# Reading a nanobody interface on an Algoriphagus thermonuclease family protein

A helical glutamate sits in the middle of this site on a thermonuclease family protein from Algoriphagus, surrounded by hydrophobic and charged side chains. The binder is a nanobody that reaches it with the CDR1, CDR2 and CDR3 loops. All structures and outcomes here come from computer prediction, with nothing measured at the bench.

Target sequence: MKRTVLILFFFGLSFYSYSQERHGPYKISKFVDGDTFWIKGENGKAIKIRLTGVDTPEVEWKGLTSEEPFGKEASEFVKKFLKGKKVLLEYDIQRYDRFGRTLAYVYLEDSAFLNAHLLEVGLAQVATFPPNVKYVELFTEIQKKAREEGIGMWR

Starting nanobody: QVQLQESGGGLVQAGGSLRLSCAASGYTSSISSMGWYRQAPGKEREFVAAIFPIDYTRYADSVKGRFTISRDNAKNTVYLQMNSLKPEDTAVYYCAALSIPRGVKRYWGQGTQVTVSS

Backbone model:
Amino acid sequence: MKRTVLILFFFGLSFYSYSQERHGPYKISKFVDGDTFWIKGENGKAIKIRLTGVDTPEVEWKGLTSEEPFGKEASEFVKKFLKGKKVLLEYDIQRYDRFGRTLAYVYLEDSAFLNAHLLEVGLAQVATFPPNVKYVELFTEIQKKAREEGIGMWR
Amino acid sequence: QVQLQESGGGLVQAGGSLRLSCAASGYTSSISSMGWYRQAPGKEREFVAAIFPIDYTRYADSVKGRFTISRDNAKNTVYLQMNSLKPEDTAVYYCAALSIPRGVKRYWGQGTQVTVSS
């Protein structure tokens, strides 16, 4: 008695896998501020990371009046987020800025997305510089929600 | 798809306390943050409190110092401890969750009534 086996295609398991080559994991060697930190790269070389696609407030915002300095709050958020963690880096088209910082999308090993979460809590703004546009649509949507709800700097 | 179920609402005298709970079910691994909103009769829904990744919290100015948000990740449940309640806190309280898969999706509970009598 022959049994016919139907091979069902996995529908809905095939998600769009944009090139998500993630490099690491790397240890954090030095915290700087809300969008900048150092990692211990390959061969123990220190590498300065700048978060791609987002911009955190500086500790002191010239020309703006605020009762709550969000630059300090952004720095504390990132420090707590990274504490005791290793990071994975995803690059966009342009790897380095004019200061030689490595431009990266930053994840924890559990896939928590640092760049996105800063926007979610209203501690960063979308900052898109072509050709690095991979997540501009996602980041814009997250910022829109934070703004509509008056979260963080959008109060 | 995420479902949210609130509990813990009711009638309480001014100065009293209540604890709201919101249990999330369904596709909970996609939830990034959870929070509470409230709507008084004749008013727009307003933000009350939220808890974000790494237990980062936010509060509306009107509840700061009186309300505390917390969560139990093992139970996918968020809590709102409401102390020193005032008649102005009377509203339907809604649980909300924000999911960040591909695209941004917000989910709402059905709401639970909180009534503070003077």

Numbering is sequential along each chain, without an antibody scheme, making the central glutamate Glu120. Substitutions are always in the binder. Each design is built on and compared with the reference, the best design so far.

## CDR1 and the surroundings of Glu120

The first design combines S33N and F52N and scores far below the reference. Binder Ser33 originally hydrogen-bonds to target Glu120, while Phe52 in CDR2 rests against target Glu120, Val121 and Ile151. The variant has no reliable placement, so either the altered polar contact or the missing ring could be responsible.

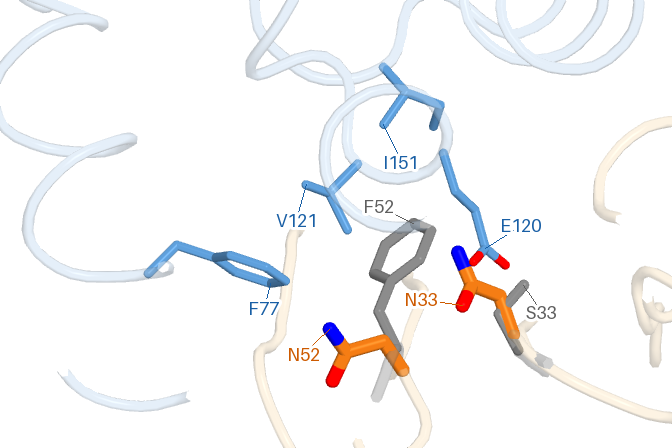
S33N and F52N, overlaid on the earlier pose near target Phe77, Glu120, Val121 and Ile151, with old side chains gray, new ones orange and target residues blue. Only one of the repeated predictions is pictured each time, with dashes for its possible hydrogen bonds; the text follows the consensus of the predictions, so the two can differ.

S33Y alone is predicted to be severely damaging. Tyrosine keeps a hydroxyl but holds it much farther from the backbone, and no dependable complex emerges. The hydrogen bond to target Glu120 probably needs a donor with serine's short reach.

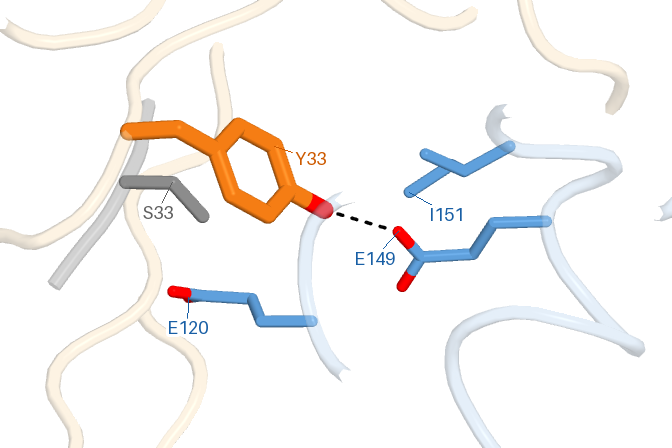
S33Y beside target Glu120, Glu149 and Ile151.

Together, S32K and G103N are computed to be strongly unfavorable. Binder Ser32 hydrogen-bonds to target His117 and Glu120, whereas Gly103 only grazes target Leu138 and Glu141. Lysine might seem a natural partner for glutamate, but this design fails to dock convincingly, and the two effects cannot be separated.

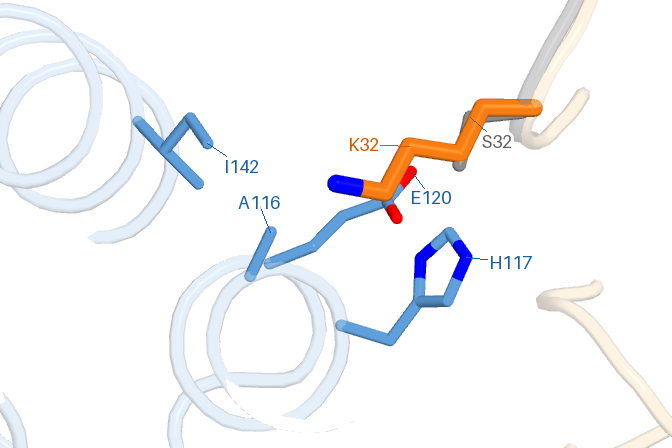
S32K on the earlier pose, with target Ala116, His117, Glu120 and Ile142.

Pairing S32F with R102Y also scores far below the reference, leaving the pose uncertain. Phenylalanine cannot supply serine's hydrogen bonds, and binder Arg102 merely brushes target Ser17. That makes position 32 the likelier cause, though it is not isolated.

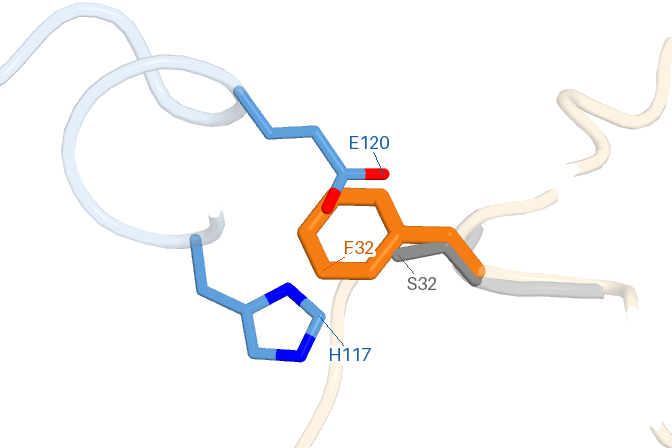
S32F on the earlier pose, next to target His117 and Glu120.

I100V is predicted to be highly damaging. Binder Ile100, in CDR3, packs against target Glu120 and Ile142. Valine is just one carbon smaller, yet the model no longer settles on a binding mode, suggesting that the side chain needs its length to fill this space.

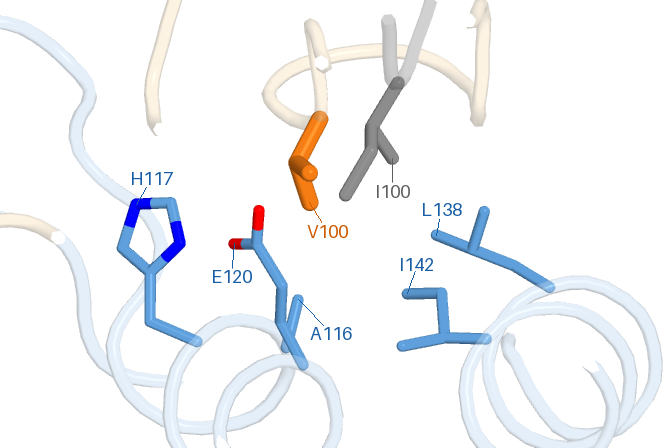
I100V among target Ala116, His117, Glu120, Leu138 and Ile142.

The design with S32N and F52H scores far below the reference. Asparagine can still donate hydrogen bonds and histidine is still aromatic, but no trustworthy pose results. Either serine's geometry at target His117 and Glu120 or phenylalanine's hydrophobic cover over target Val121 and Ile151 may be hard to imitate.

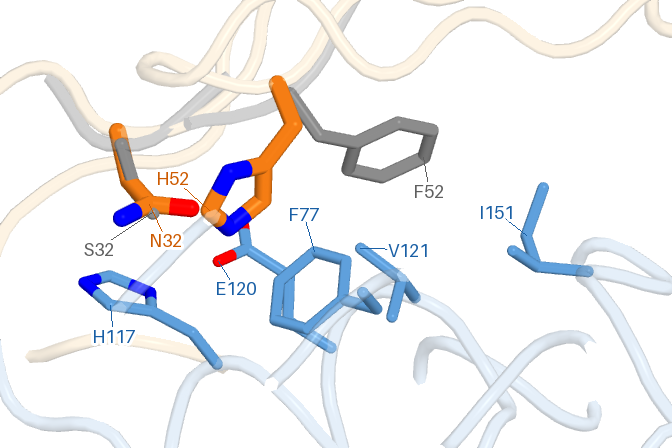
S32N and F52H on the earlier pose, with target Phe77, His117, Glu120, Val121 and Ile151.

## The tip of CDR3

R102H is predicted to be tolerated, scoring level with the reference, which is retained. The arginine's faint contact with target Ser17 disappears, histidine finds no lasting partner, and binder Phe47 slips off target Ile151. The arginine apparently contributes little.

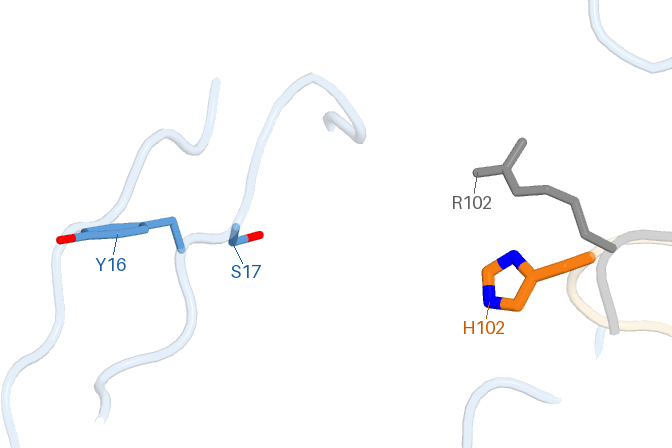
R102H near target Tyr16 and Ser17.

P101L is computed to be strongly favorable and becomes the new reference. The contacts do not explain this: proline only skims target Leu138, leucine has no consistent partner in this model, and binder Phe52 loses contact with target Ile151. Removing proline's backbone constraint may let the loop sit better, but that is conjecture.

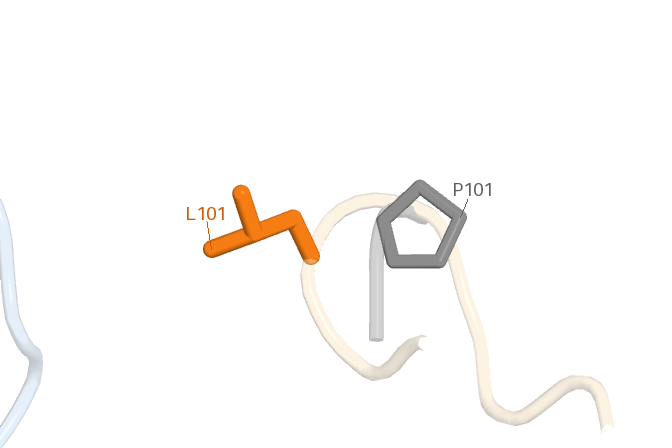
P101L, with no target residue close enough to draw.

Adding R102P and G103T is predicted to be advantageous, and both are carried forward. Binder Pro102 lightly touches target Leu138, where arginine had no stable contact. Thr103 also brushes Leu138 but lacks glycine's slight contact with target Glu141. Both residues restrict the backbone and might steady the loop, though neither can be credited alone.

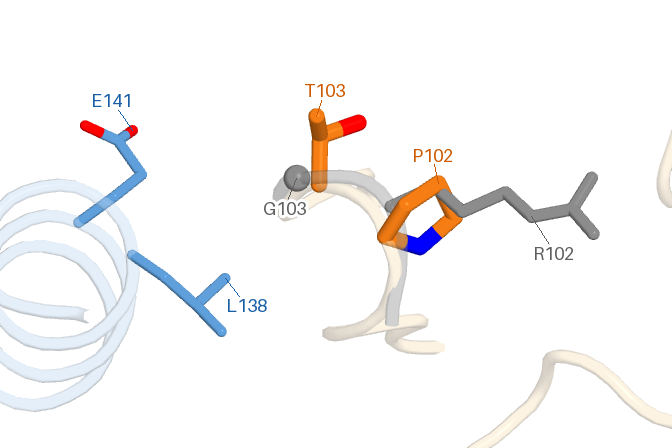
R102P and G103T beside target Leu138 and Glu141.

## The flank of CDR3 and neighboring loops

S32A with I100T scores far below the updated reference and cannot be placed with confidence. Alanine removes the hydroxyl that bonds to target His117 and Glu120. Threonine puts a shorter, polar side chain where isoleucine packs against target Ala116, Glu120 and Ile142. Given the I100V result, the second substitution could be enough.

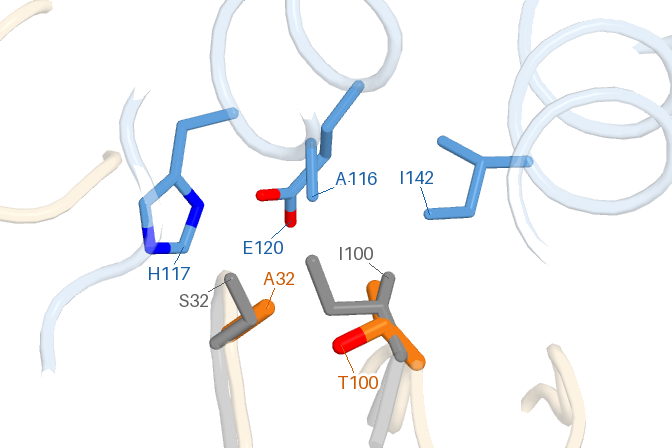
S32A and I100T on the earlier pose, with target Ala116, His117, Glu120 and Ile142.

L98I is computed to be neutral and is not kept. Leucine lies against target Glu120 and Lys145, while isoleucine retains only Lys145. Binder Arg106 also takes over from Val104 in packing against that lysine. This edge seems able to rearrange around a similar hydrophobic residue.

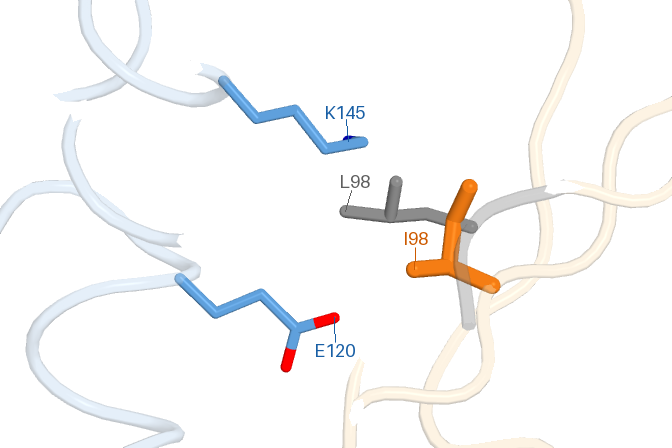
L98I with target Glu120 and Lys145.

The combination of R58Y and L98K is predicted to be very damaging. In the reference, binder Arg58 forms a salt bridge with target Glu73, hydrogen-bonds to the backbone of target Val121 and packs against target Gly152. Tyrosine replaces its charge with a rigid ring, while Lys98 may bring a positive charge near target Lys145. With no credible pose, the cause stays unresolved.

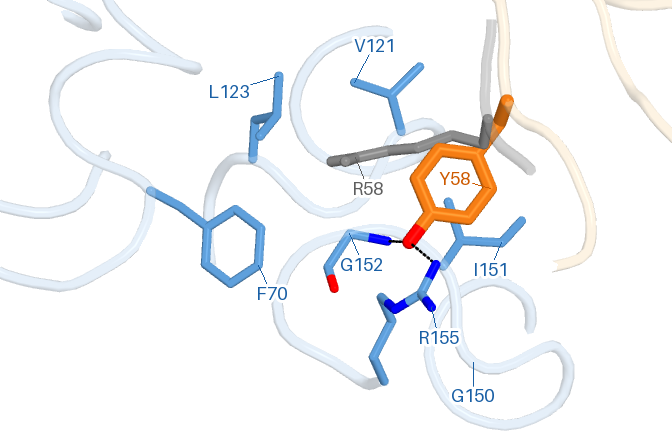
R58Y near target Phe70, Val121, Leu123, Ile151, Gly152 and Arg155.

## CDR2 and the Phe77 helix

Y56K scores far below the reference. Binder Tyr56 hydrogen-bonds to target Glu73 and packs against it and target Phe77, Val121 and Leu123. Lysine forms a salt bridge with Glu73 but keeps only the packing on Phe77 and Val121. Binder Arg58 gives up its own bridge to Glu73, shifting toward target Ile151 and the backbone of Glu149, and binder Asp61 and Phe47 lose target Arg155 and Ile151, respectively. The new ion pair apparently cannot repay the lost ring and disturbed neighbors.

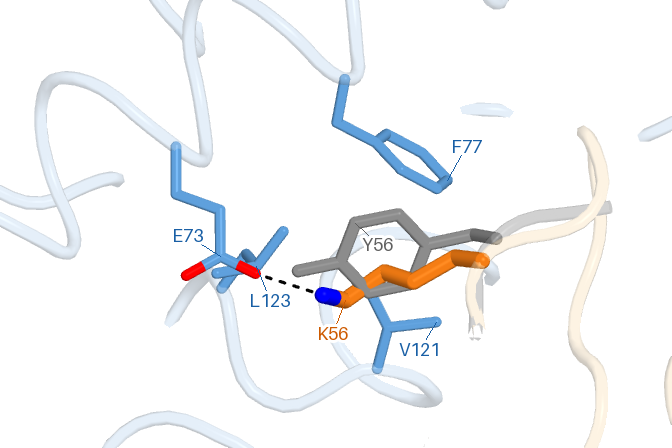
Y56K among target Glu73, Phe77, Val121 and Leu123.

S33G plus Y56P is computed to be deeply unfavorable, with no well-defined complex. Glycine has no hydroxyl for target Glu120, and proline lacks both tyrosine's hydroxyl for target Glu73 and its broad aromatic face. Either loss could account for the result.

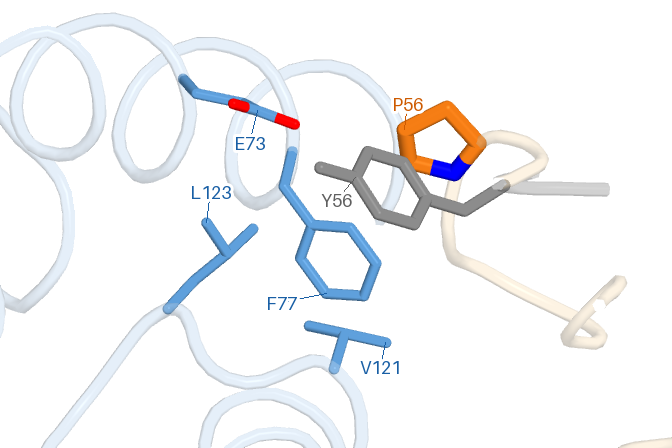
Y56P on the earlier pose, with target Glu73, Phe77, Val121 and Leu123.

I54V with R58S is predicted to be advantageous and becomes the reference. Valine keeps isoleucine's packing against target Phe77, Lys80 and Phe81, though the backbone hydrogen bond to Lys80 goes. Serine trades all of arginine's contacts, including the Glu73 salt bridge, for packing on target Ile151. Binder Phe47 gains target Glu149 and binder Ile100 gains target His117, while binder Asp61 loses its bridge to target Arg155. Smaller side chains may let the nanobody settle closer, but their separate contributions are unknown.

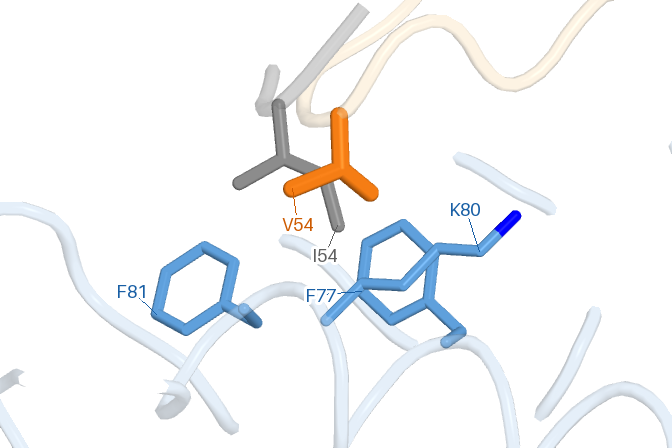
I54V against target Phe77, Lys80 and Phe81.

P53L with I100M is predicted to be tolerated, with no clear gain, so neither is adopted. Leucine adds target Phe81 to proline's contact with target His117. Methionine preserves the packing on target Ala116, His117, Glu120 and Ile142, consistent with a need for hydrophobic reach. Binder Arg106 approaches the like-charged target Lys145, possibly offsetting some benefit.

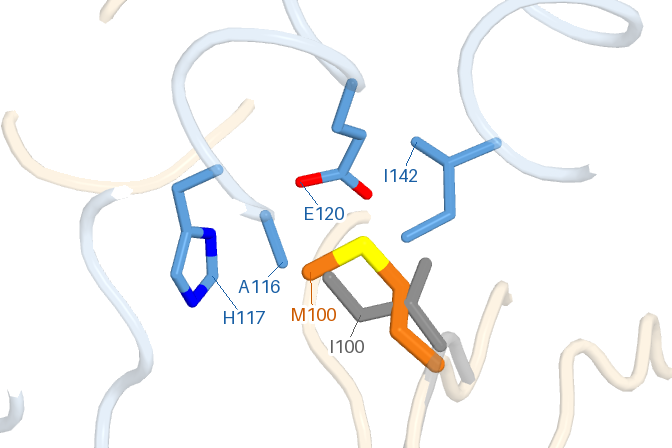
I100M among target Ala116, His117, Glu120 and Ile142.

## The whole interface

The best design carries I54V, R58S, P101L, R102P and G103T. It scores far above the start and has a confidently predicted interface, in which binder Leu101 now packs against target Phe113.

Final nanobody: QVQLQESGGGLVQAGGSLRLSCAASGYTSSISSMGWYRQAPGKEREFVAAIFPVDYTSYADSVKGRFTISRDNAKNTVYLQMNSLKPEDTAVYYCAALSILPTVKRYWGQGTQVTVSS

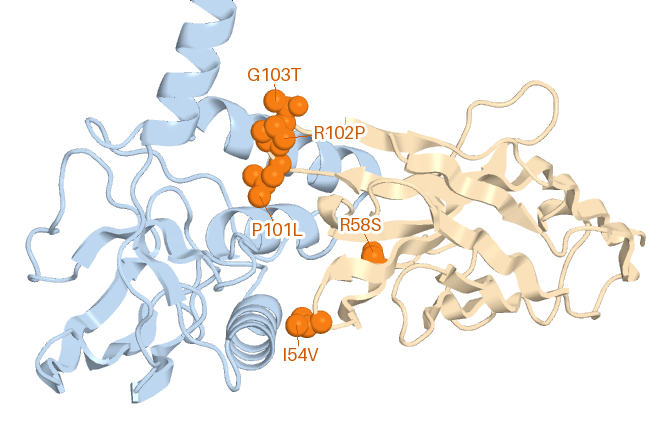
The final complex, with the target pale blue, the binder pale orange and side chains that differ from the start as orange spheres.

The predictions favor small hydroxyl side chains at binder positions 32 and 33, facing target Glu120, although Ser32 is only ever changed alongside another residue. Around them, they favor a long hydrophobic side chain at 100, tyrosine at 56 between target Glu73 and the Phe77 patch, and, less certainly, phenylalanine at 52. Leucine or isoleucine suits 98, and valine suffices at 54 when paired with Ser58. Binder Tyr37 and Arg106, both untested, hold target Glu149 by a hydrogen bond and a salt bridge. At the CDR3 tip, Leu101, Pro102 and Thr103 are preferred despite sparse contacts.

The predictions argue against bulk at 33, a shorter side chain at 100, and trading the ring at 56 for a charge. On this target, well-fitted hydrogen bonds and hydrophobic packing appear to count for more than a salt bridge to Glu73.